A binding site built from two helices and their neighboring loops and strands poses a mixed chemical problem. Here it offers hydrophobic side chains, backbone groups available for hydrogen bonds, and charges of both signs, so a binder must cover the greasy parts while accommodating the polar ones. The target is an iron-type alcohol dehydrogenase/glycerol dehydrogenase GldA domain-containing protein from Hypocreales, and the binder is a nanobody. All structures and binding effects here are computed estimates, untested by experiment.

Target sequence: MASYEYNESNQRVLFGEDSLSKLPSELSKLGCTKPLILTTPSKASYVDDVAKLLSGQIAGSFTRVTMHTPKEVTEEALKHLTSVGADCFVSIGGGSAVGLGKALFVRTGLPHICIPTTYAGSEMTPIVGQTENRVKVTHVDRKAIPAVVIYDVKLTLTLPTNISATSGLNAMAHAGMWTSTT

Starting nanobody: QVQLQESGGGLVQAGGSLRLSCTASGRTFTISALGWFRQAPGKEREFVATVNVFTGKTDYADSVKGRFTISRDNAKNTVYLQMNSLKPEDTAVYYCAADEYVREPYSLDWEYWGQGTQVTVSS

Numbering runs sequentially along each chain, without an antibody scheme. In the starting model, CDR1 places R27 and F29 against target E75, and S32 hydrogen-bonds to the backbone of target R107. In CDR2, N52 bonds to the backbone of target T108, while F54 lies against that residue and target L78, L81 and L110. In CDR3, Y101 and V102 cover target V106 to T108, and E104 pairs with target K143. Every substitution is in the binder, and each variant is compared with the reference, the best design so far.

Given N52R+T55N, the variant is expected to bind less well than the reference. N52 loses its hydrogen bond to the backbone of target T108, and the longer arginine only grazes T108 and G109. Position 55 touches lightly either way. A new salt bridge from binder E100 to target K71 apparently does not compensate, and the starting design remains the reference.

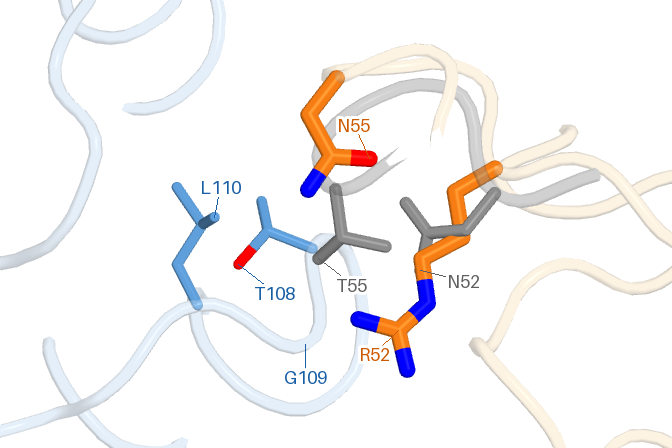
N52R+T55N beside target T108, G109 and L110, with old side chains gray, new ones orange and target residues blue. Each close-up shows one of several predicted models, with close polar atoms joined by dashes; the text goes by what most predictions agree on, which may be fewer bonds.

The predicted effect of S32E+V102T is strongly unfavorable. No reliable pose emerges, so only the old contacts can guide us. Glutamate may be too large for the place where serine meets the backbone of target R107, and threonine adds polarity where valine rests against target T108.

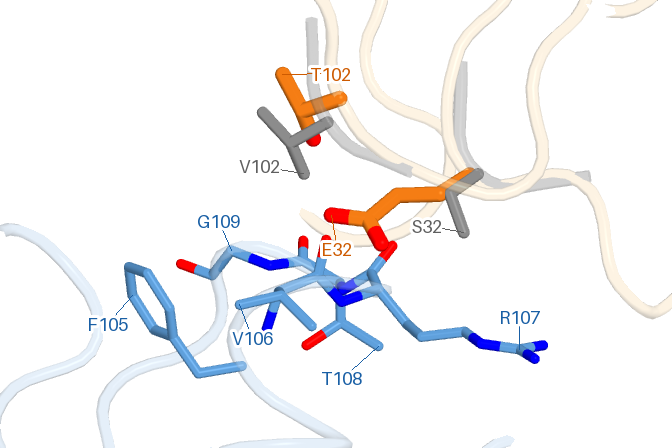
S32E+V102T laid onto the reference pose, near target F105 to G109.

Carrying S32A+F54Y, the binder is predicted to attach more firmly. A32 replaces a hydrogen bond with packing against target R107. Y54 keeps target L78, leaves L81 and L110, and gains R107 and a backbone hydrogen bond with T82. Binder N52 shifts its bond to the R107 backbone, while binder R27 trades target E75 for E132 and approaches the like-charged K71. The gain may reflect this resettling around R107, though neither substitution can be credited alone. This variant becomes the reference.

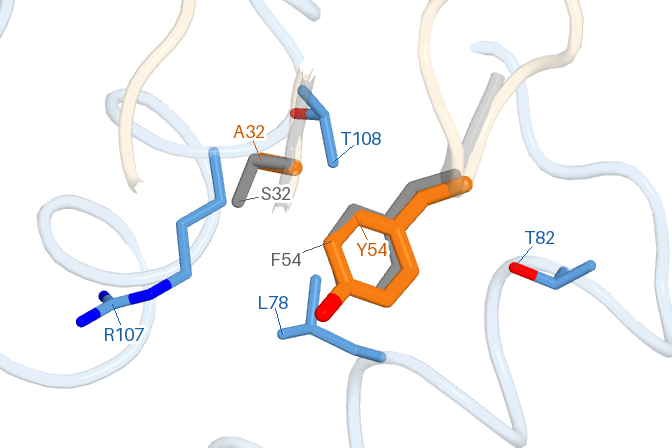
S32A+F54Y with target L78, T82, R107 and T108, the old binder laid onto the new pose.

F29G+Y101P makes modeled binding much weaker, with no dependable pose. Two aromatic rings disappear: F29 from target E75, and Y101 from target V106, R107 and H139. Glycine and proline cannot cover the same surface, and both may alter loop shape.

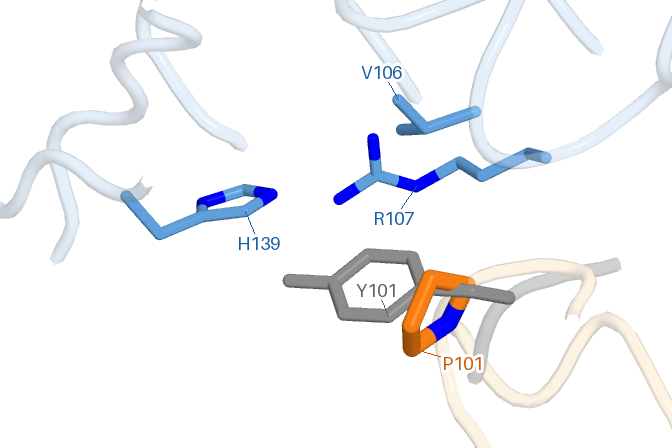
Y101P beside target V106, R107 and H139.

With Y54V+T55D, predicted binding comes out far weaker, and the binder cannot be placed confidently. Valine probably lacks the reach to span target L78 and R107. Aspartate puts a charge where threonine lies against target T108 and L110, likely a poor match for the leucine.

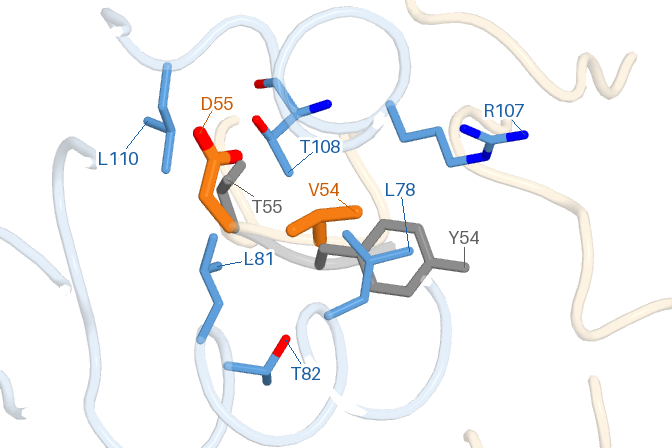
Y54V+T55D laid onto the reference pose, near target L78, T82, R107, T108 and L110.

Given T55F+V102N, the variant is expected to fall far short of the reference, again without a trustworthy pose. Both original residues are compact and flank target T108. Phenylalanine may crowd that spot, while asparagine offers a polar amide where valine supplies hydrophobic packing.

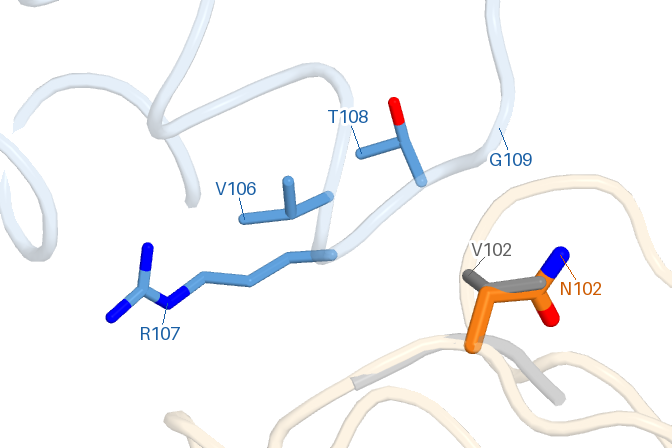
V102N beside target V106 to G109.

The computed effect of R27G+Y54F is unfavorable. G27 gives up both the salt bridge to target E132 and the close approach to K71. F54 returns to the leucine patch and loses the bond with target T82. Binder T30 gains hydrogen bonds, but A32 and N52 lose their contacts with target R107, which may explain the decline.

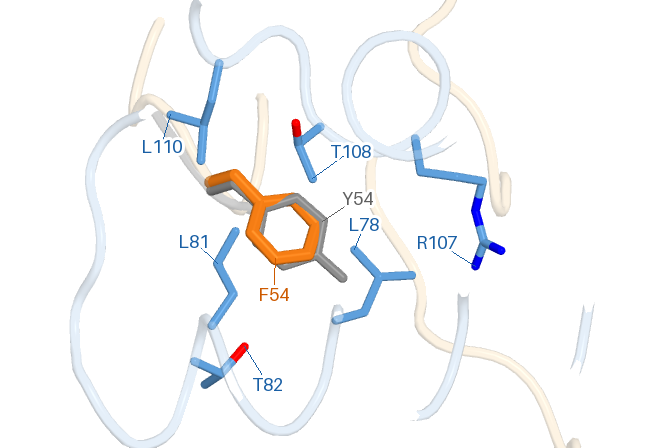
Y54F with target L78, L81, T82, R107, T108 and L110, the old binder laid onto the new pose.

Carrying Y101V+V102F, the binder is predicted to attach less firmly. V101 retains target V106 but misses R107 and H139. F102 keeps the backbone-to-backbone bond with V106 and gains F105 and G109, yet leaves R107, as does binder E100. Wider contact elsewhere seems not to repay uncovering the arginine.

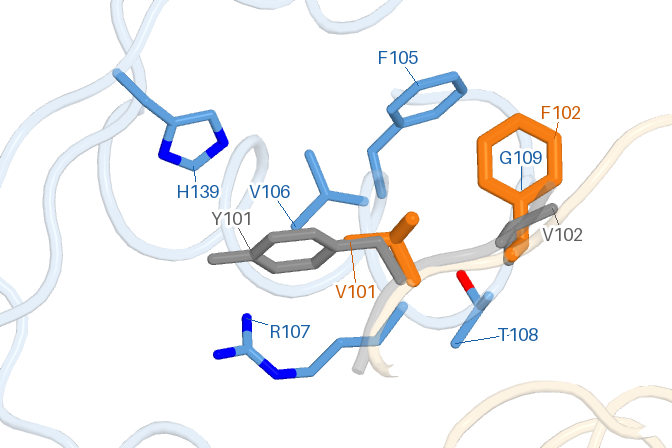
Y101V+V102F with target F105 to G109 and H139.

Y54I+Y101N makes predicted binding much weaker and leaves the pose unresolved. Both tyrosines lie against target R107 in the reference. Neither isoleucine nor asparagine supplies a broad aromatic face, a plausible reason for the loss.

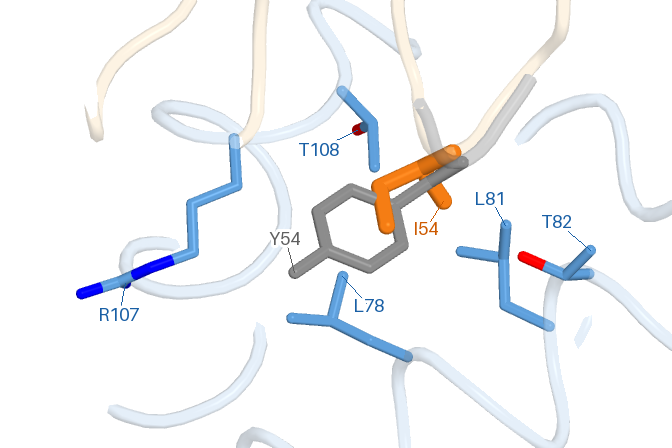
Y54I laid onto the reference pose, near target L78, L81, T82, R107 and T108.

With A32W+T55S, modeled binding comes out far weaker, and no convincing pose is found. Tryptophan probably overfills the space alanine occupies against target R107. Serine also removes a methyl group beside target T108 and L110.

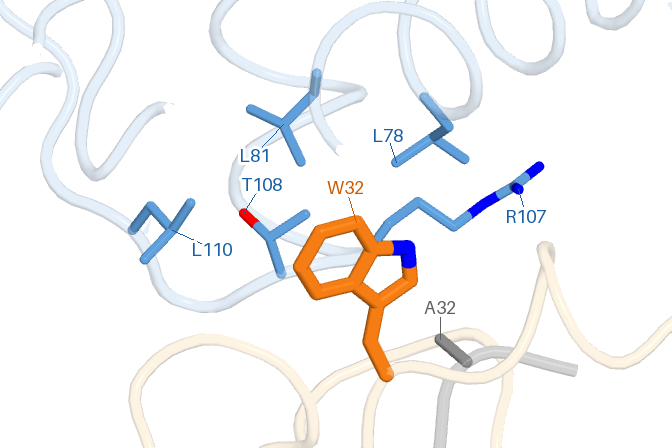
A32W among target L78, L81, R107, T108 and L110.

Given R27P+E100K, the variant is expected to surpass the reference. Two salt bridges vanish: P27 makes no lasting target contact, and K100 only brushes target R107, formerly the partner of E100. However, binder F29 now spreads over target T74, R107 and Q130. That packing, and removal of the positive charge near target K71, may outweigh the lost ion pairs. Both substitutions enter the reference.

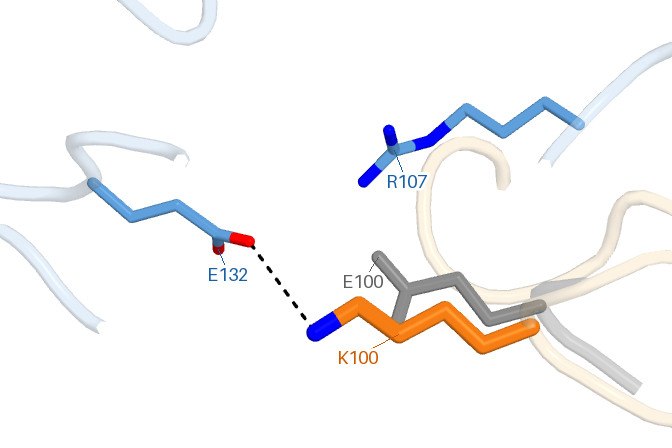
E100K beside target R107 and E132.

The predicted effect of A32S+K100L is strongly unfavorable. S32 still rests against target R107, and L100 makes a backbone hydrogen bond with it, while binder F29 loses target Q130. These modest changes do not explain so large a drop, though losing a positive charge near target E132 may contribute.

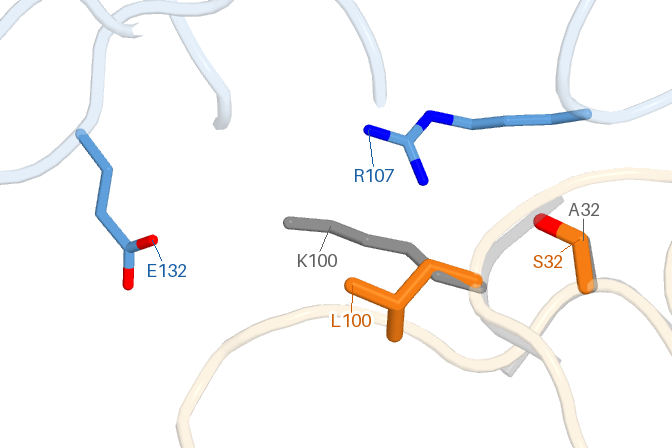
A32S+K100L beside target R107 and E132.

Carrying P27R+Y54F, the binder is expected to attach far less firmly. These reversions restore the salt bridge from R27 to target E75 and return F54 to the leucines, without the bond to target T82. Binder F29 leaves target K71, T74 and R107, and binder N52 bonds to T108 again. The interface appears to slip back toward its starting arrangement.

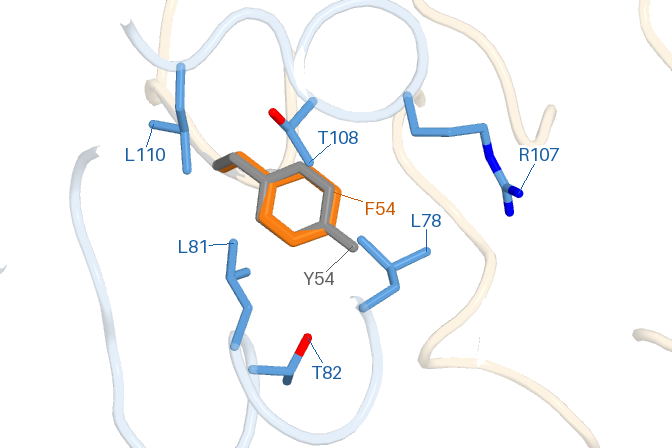
Y54F with target L78, L81, T82, R107, T108 and L110, the old binder laid onto the new pose.

T30S+A33T makes predicted binding stronger. Neither position touches the target consistently before or after, so contacts do not explain the gain. An indirect effect on the shape of CDR1 is possible. This variant becomes the reference.

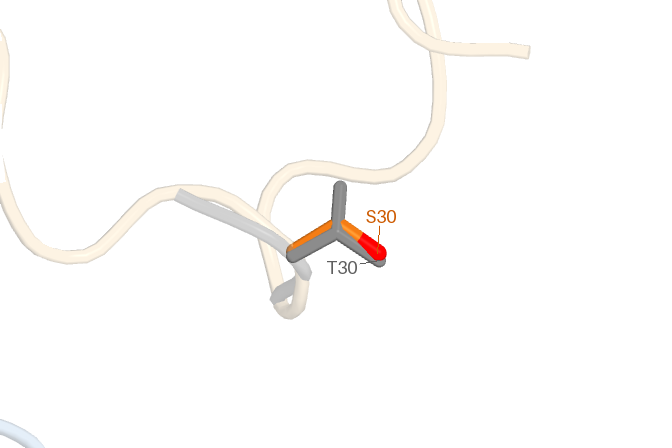
T30S, with no target residue close enough to be drawn.

With N52Q+V102M, computed binding comes out far weaker. Glutamine keeps the amide but, one carbon longer, loses the bond to the backbone of target R107. M102 preserves the backbone bond with target V106 while trading R107 for G109. Binder T55 also leaves target T108, and binder K100 loses a salt bridge that it makes with target E132 in the reference. Side-chain length seems to matter here.

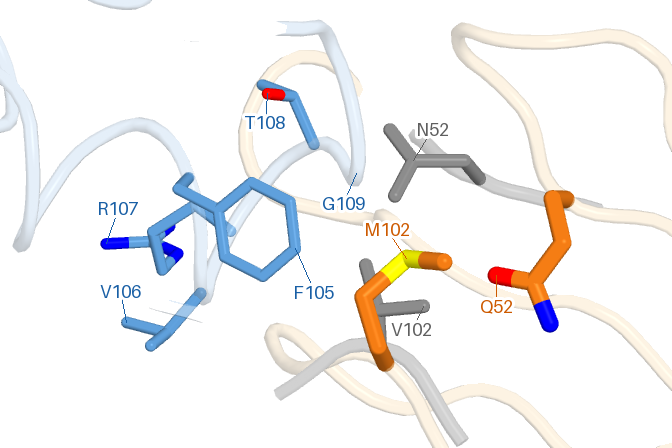
N52Q+V102M with target F105 to G109.

The best design is therefore the one carrying R27P+T30S+S32A+A33T+F54Y+E100K. It has a confidently modeled interface and is predicted to bind far better than the start.

Final nanobody: QVQLQESGGGLVQAGGSLRLSCTASGPTFSIATLGWFRQAPGKEREFVATVNVYTGKTDYADSVKGRFTISRDNAKNTVYLQMNSLKPEDTAVYYCAADKYVREPYSLDWEYWGQGTQVTVSS

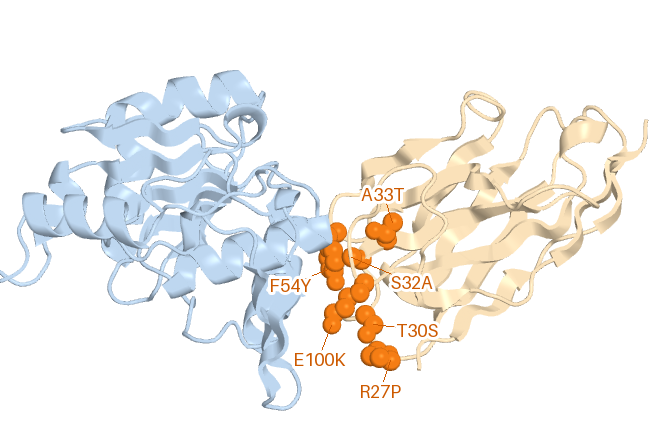
The final complex, with the target pale blue, the binder pale orange and side chains that differ from the start shown as orange spheres.

The predictions favor a binder that surrounds target R107 and engages the backbone there, although paired substitutions leave each individual preference an inference. Aromatic side chains carry much of the interface. Binder F29 covers target K71, T74, E75, R107, Q130 and E132; Y54 spans target L78, R107 and T108 and bonds with T82; and Y101 covers target V106, R107 and H139.

Between these rings, the models favor compact binder residues: alanine at 32, threonine at 55, asparagine at 52 for its bond to the R107 backbone, and valine at 102, which packs against R107 while its backbone pairs with target V106. Binder K100 and E104 supply charges complementary to target E132 and K143, though K100 also sits near the like-charged R107. Proline at 27, serine at 30 and threonine at 33 accompany predicted gains without steady contacts of their own.

The changes to avoid, on these predictions, are removing the aromatic rings, adding bulk at 32, 52, 55 or 102, making 102 polar, and chasing a salt bridge at the expense of packing around target R107.